Designing a minibinder against peptide deformylase

How can a small protein grip a surface that mixes exposed backbone, greasy side chains and acidic groups? Backbone needs well-aimed hydrogen bonds, hydrocarbon needs cover, and charges need partners that can compete with water. That was the problem posed by this site on peptide deformylase from Synechococcus sp.

All structures and binding outcomes here were computational predictions, not measured values.

The target sequence: MARSFAQLARSAEKSSSSIAVPKEPLETAPLDIHTLGDDALRGDARRIGKVDERVRDLARDMLRSMYTASGIGLAAPQVGVHQQLLVIDLDFETPSTPPLVLINPEITTCSASVDTYEEGCLSIPGVYLDVVRPTAIQLSFRDEMGRPRTMKADGLMARCIQHEMDHLRGVLFVDRVTDAGGLKKELKDHGFLATDVRPITP

The starting 70-residue minibinder: GIPEALERVPENYPYGLDDPEKDLAVINRFLEVYEADRERYSKDPRLRDQYKRLLRLRKRLEKKIAELAQ

The binder met the target with a loop, running through Pro10 to Asp18, and with one face of its third helix. Each trial applied mutations to the best design so far and was judged against it.

Trial 1. The loop mutations N12F and Y13L ranked worse and were dropped. Binder Asn12 had hydrogen-bonded to the backbone of target Ile72 and Gly73; phenylalanine packed in the same area but had no polar group to offer. Leu13 kept tyrosine's contacts with target Ile72 and Leu156 but lost Phe92. Either loss may have mattered.

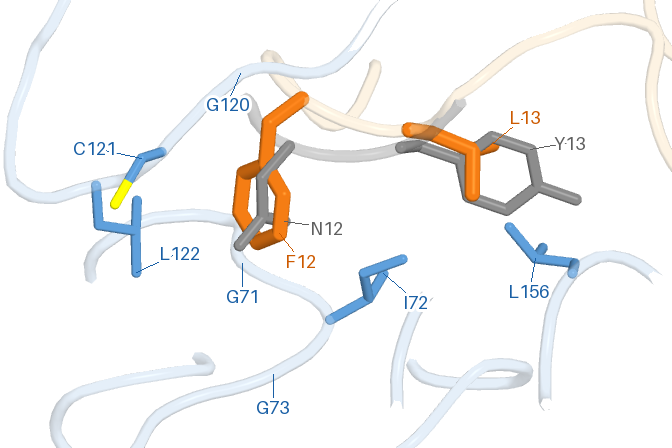
N12F and Y13L, with old side chains gray, new ones orange and target residues blue, including Ile72, Gly73 and Leu156. These views use one predicted model apiece and draw its polar contacts as dashes; the text counts only contacts that most of the models share.

Trial 2. With D18Y in the loop and Q50I and R56N in helix 3, the design was far inferior by the score and was discarded. The original residues had made hydrogen bonds to the target's Leu156 backbone and Tyr128, and a salt bridge to Glu118, respectively. The mutant could not be placed reliably, perhaps because these polar links were disturbed together.

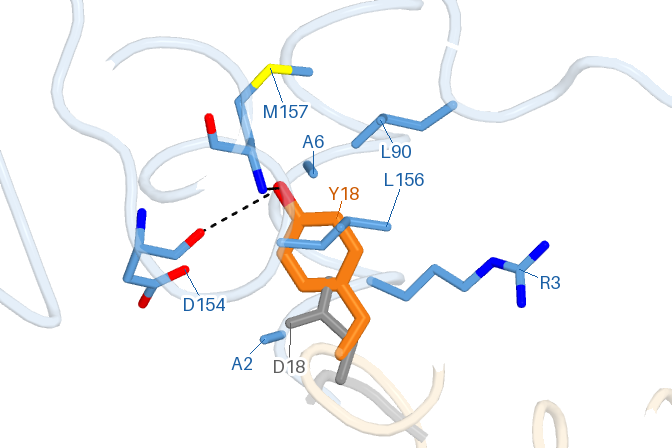
D18Y with target residues including Asp154, Leu156 and Met157.

Trial 3. P10M and N12E, both in the loop, ranked far worse, so the starting design stayed. Binder Pro10 had rested against target Ile72 and Phe92. The new binding geometry was uncertain, but methionine may have loosened the loop, and glutamate lacks the hydrogen-bond donor of asparagine's side chain.

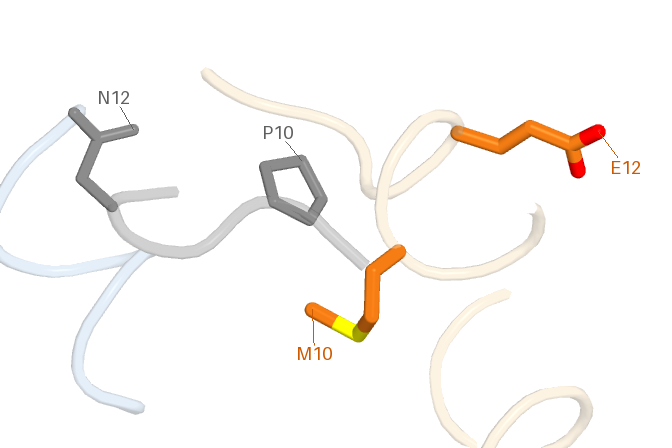
P10M and N12E, with the old binder laid onto the new pose and no target residue near enough to draw.

Trial 4. The loop pair E11W and Y13R was predicted to boost binding and was carried forward. Binder Glu11 had hydrogen-bonded to target Ser70 and Tyr128, whereas tryptophan lay against Tyr128. Arg13 retained only Ile72 among tyrosine's target partners, and binder Asn12 gained contact with target Cys121. Aromatic packing may have outweighed the lost bonds, though neither mutation was tested alone.

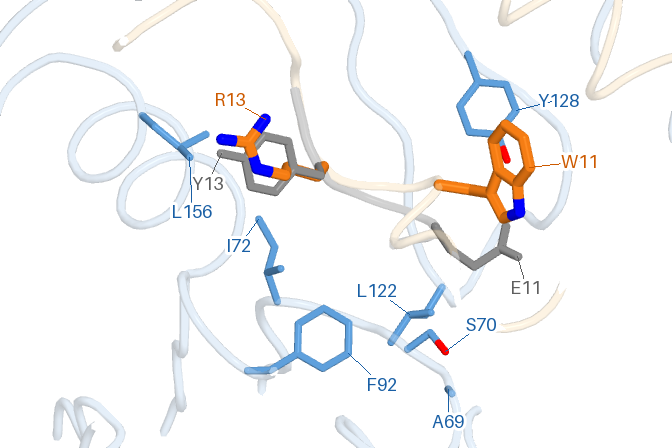
E11W and Y13R with target residues including Ser70, Ile72, Phe92 and Tyr128.

Trial 5. E4A near the amino terminus and R29E in helix 1 left the ranking about level and were not kept. Neither position touched the target steadily, before or after. Elsewhere, binder Arg8 gained a salt bridge to target Glu93 while binder Arg53 lost one to Glu118, possibly an even trade.

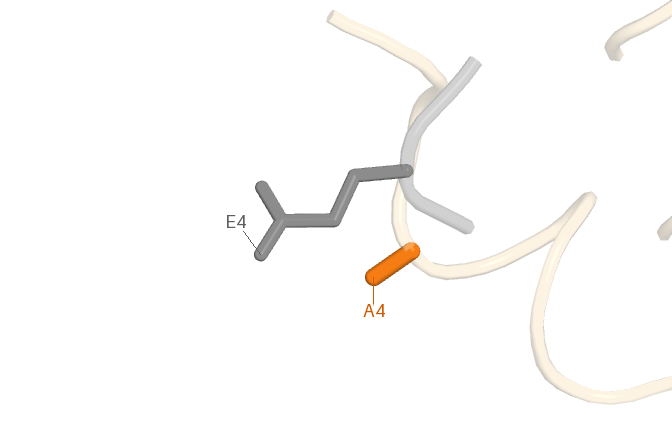
E4A, with the old binder superimposed on the new pose and no target residue in drawing range.

Trial 6. E4A and E7Q, in the opening loop, ranked about the same and were set aside. Position 4 still had no steady partner, and Gln7 gave up glutamate's faint contact with target Ser70. Binder Gln50 regained a hydrogen bond to target Tyr128, without evident benefit.

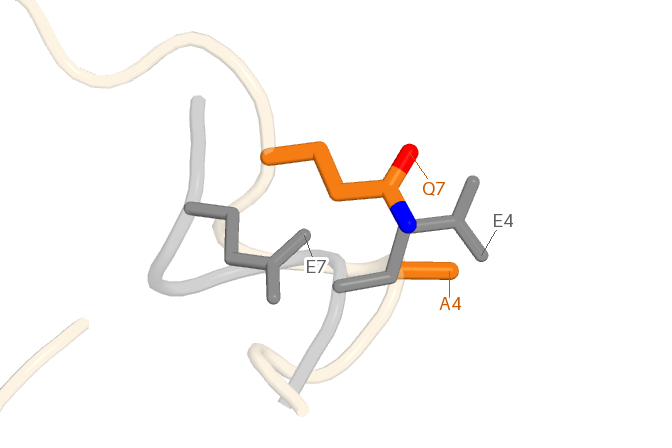
E4A and E7Q, with the old binder overlaid on the new pose and no target residue close enough to show.

Trial 7. N12F and L17P in the loop were predicted to diminish binding sharply and were rejected. Binder Asn12 had nestled against target Gly120, Cys121 and Leu122, and Leu17 against Tyr117, Gly155, Leu156 and Arg159. No dependable complex emerged. Proline may have reduced the nonpolar cover and bent the loop, while phenylalanine again removed a small polar side chain.

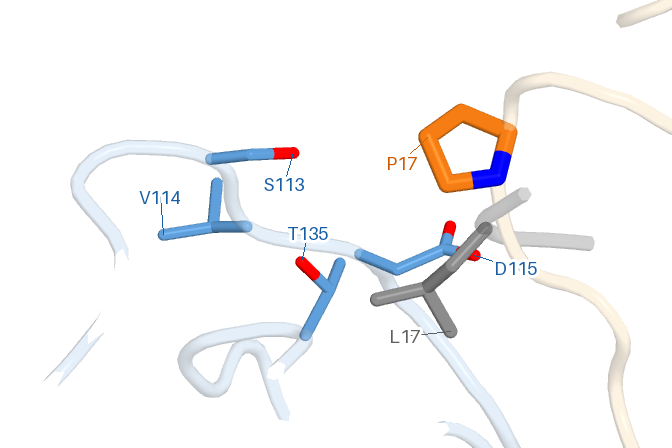
L17P, with the old binder laid onto the new pose, near target Ser113, Val114, Asp115 and Thr135.

Trial 8. Combining P14Y and D18R in the loop with K64M in helix 3 ranked far worse, and none was retained. Binder Pro14 had touched target Leu156 and Arg159, while Asp18 and Lys64 had hydrogen-bonded to Leu156 and Tyr117. The model gave no trustworthy placement, so lost loop rigidity and lost hydrogen bonds were only plausible causes.

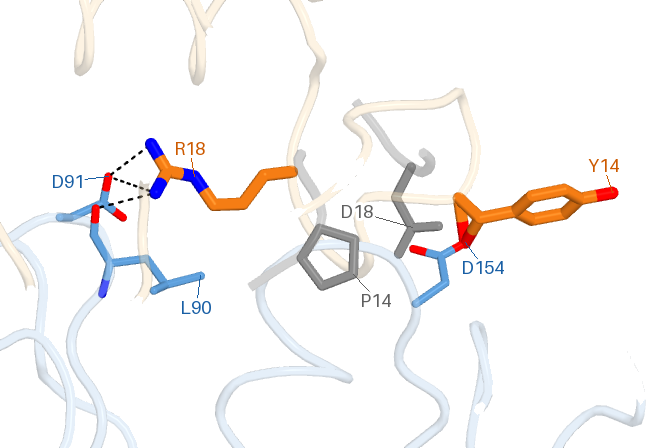
P14Y and D18R, with the old binder overlaid on the new pose, near target Leu90, Asp91 and Asp154.

Trial 9. R29E in helix 1 and R38P in helix 2 were slightly superior by the score, and both were kept. Neither site engaged the target steadily in either form. Binder Arg13 picked up contact with target Leu156, but the contacts offered no direct explanation for the small gain.

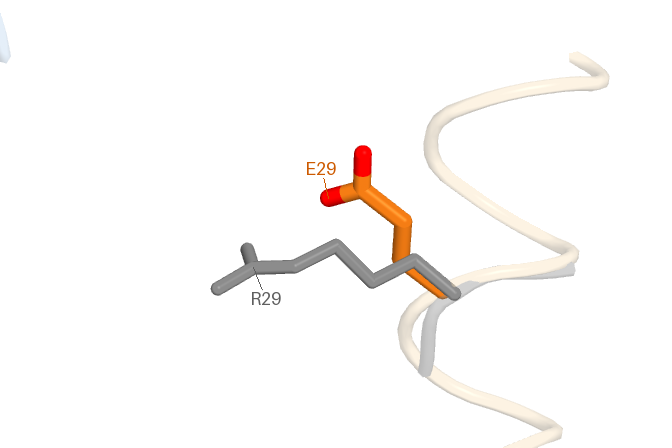
R29E, with no target residue near enough to draw.

Trial 10. The loop mutations R13M and Y15L ranked far worse and were dropped. Methionine touched target Ile72 and Leu156 as arginine had, and Leu15 made a backbone hydrogen bond to target Tyr117, which tyrosine had only grazed. However, binder Trp11 lost its packing against target Tyr128, and Asn12 its bond to the Cys121 backbone, suggesting an unfavorable shift of the loop.

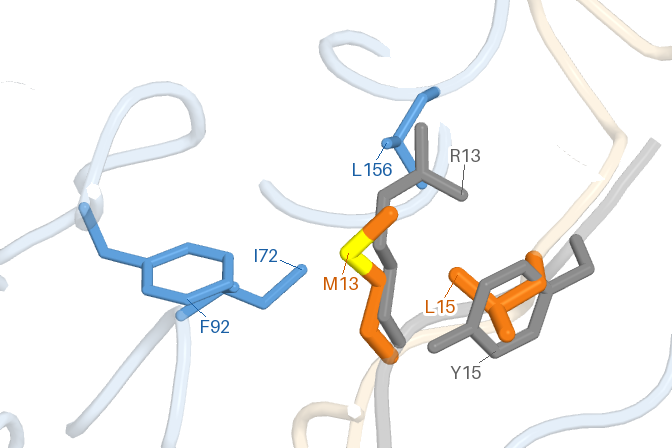
R13M and Y15L with target Ile72, Phe92 and Leu156.

Trial 11. Predicted binding diminished greatly with L17F and D18A in the loop, and neither was adopted. Phenylalanine covered the same target patch as leucine, but alanine lost aspartate's hydrogen bond to the target's Leu156 backbone. That missing anchor was a likely cost, although the bulkier ring could also have contributed.

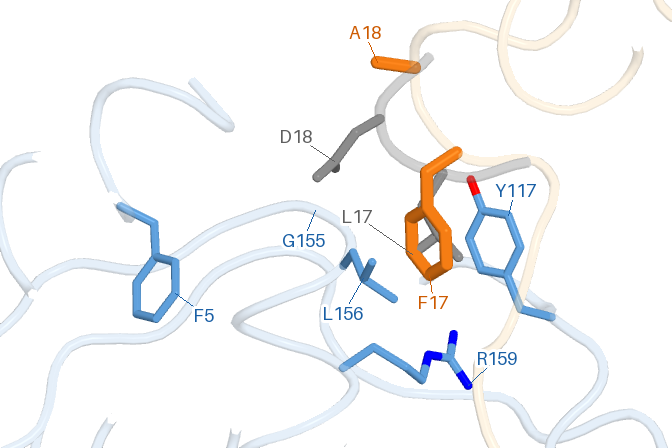
L17F and D18A with target residues including Tyr117, Gly155, Leu156 and Arg159.

Trial 12. W11M and D18E, again in the loop, were far inferior by the score and were discarded. Met11 exchanged packing against target Tyr128 for Ser70, Leu122 and Pro125, and added backbone hydrogen bonds. Glu18 preserved the bond to target Leu156, but its longer side chain brought negative charge close to Asp154. Repulsion may have made this seemingly conservative mutation costly.

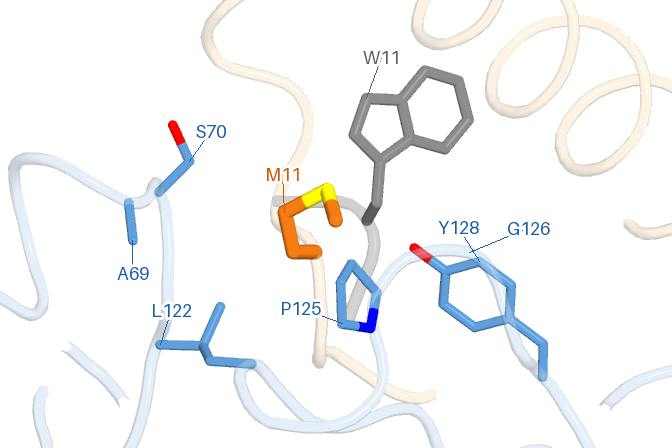
W11M with target residues including Ser70, Leu122, Pro125 and Tyr128.

Trial 13. V26E in helix 1, with L54F and L68Q in helix 3, ranked better, and all three were carried forward. None of these positions had a steady target partner before or after. Binder Trp11 traded packing against target Tyr128 for backbone hydrogen bonds to Ser70 and Tyr128. The benefit was presumably indirect, and since similar loop shifts had accompanied poorer designs, the contacts did not explain it.

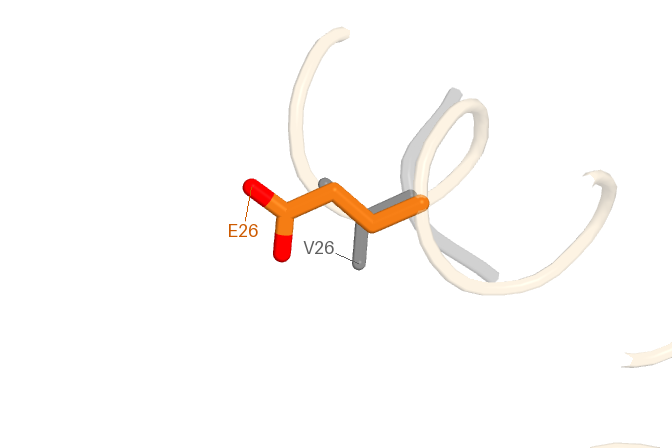
V26E, with no target residue in drawing range.

Trial 14. V9Q in the loop, with R56D and L57R in helix 3, ranked far worse and was rejected. Binder Val9 had only brushed target Ser70 and Phe92, whereas Arg56 had formed a salt bridge with target Glu118 and Leu57 had leaned against it. The mutant's placement was unreliable, but aspartate facing that glutamate could have turned attraction into repulsion.

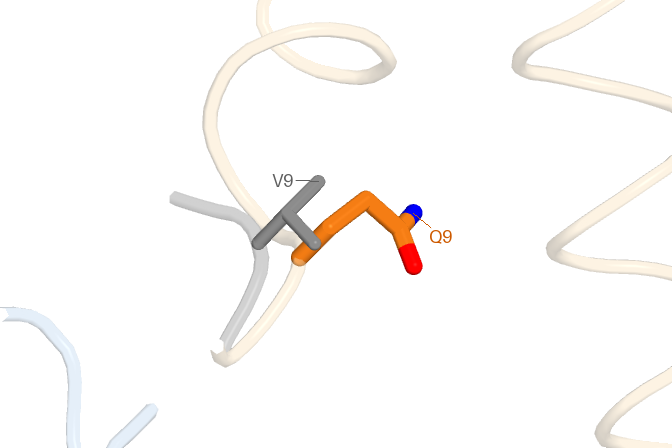
V9Q, with no target residue close enough to show.

Trial 15. Together, the loop mutations E4A, W11E and R13L were predicted to diminish binding markedly and were not kept. Glu11 hydrogen-bonded to target Ser70 and Tyr128 but lacked tryptophan's contacts with Pro125 and Gly126. Leu13 kept target Ile72 and added Leu156, while binder Asn12 lost packing against Gly71, Cys121 and Leu122. The new contacts apparently could not repay those losses.

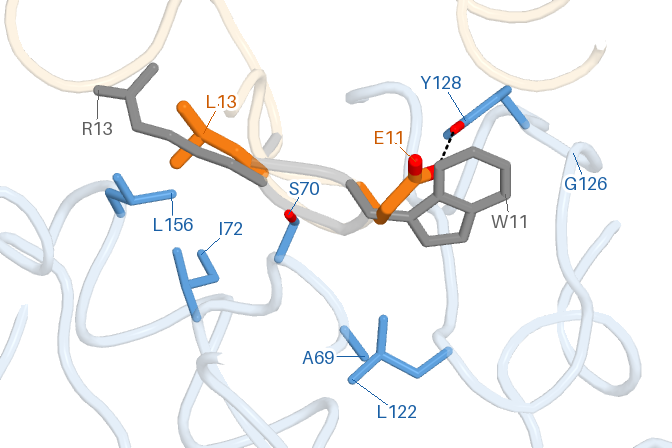
W11E and R13L with target residues including Ser70, Ile72, Tyr128 and Leu156.

The best design overall came from trial 13 and carried E11W, Y13R, V26E, R29E, R38P, L54F and L68Q. It ranked far better than the start, and its interface was predicted with confidence.

The final sequence: GIPEALERVPWNRPYGLDDPEKDLAEINEFLEVYEADPERYSKDPRLRDQYKRFLRLRKRLEKKIAEQAQ

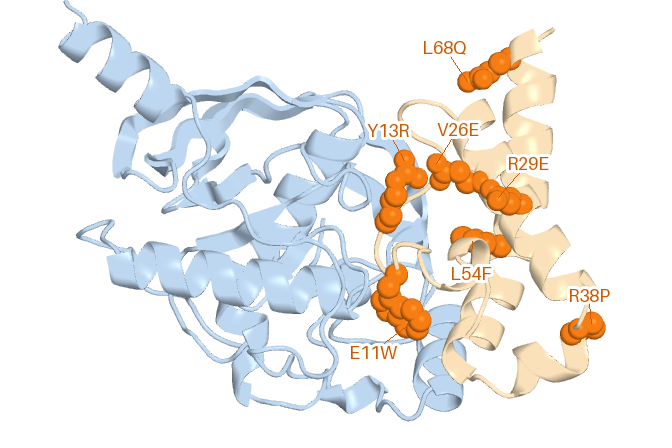
The whole final complex, with the target pale blue, the binder pale orange and side chains that differ from the start as orange spheres.

So what did this target want? With the caution that mutations always came in groups, the predictions favored a binder loop combining nonpolar cover with short polar side chains. Trp11 lay by target Pro125, Gly126 and Tyr128, and Arg13 against Ile72. Binder Pro10 covered target Phe92, while Pro14 and Leu17 covered Leu156 and Arg159. The binder's Asn12 and Asp18 supplied hydrogen bonds to the target backbone.

Along helix 3, the favored design kept positive Arg56 and Arg60 opposite the target's acidic Glu118 and Asp130, with binder Asp49, Gln50 and Lys64 hydrogen-bonding to target His190, Tyr128 and Tyr117. Changes away from the interface could also help. The predictions disfavored designs with a bulky or acidic residue at binder position 12, leucine or methionine at 13, an acid at 56, or replacements for Pro10, Pro14, Leu17 or Asp18.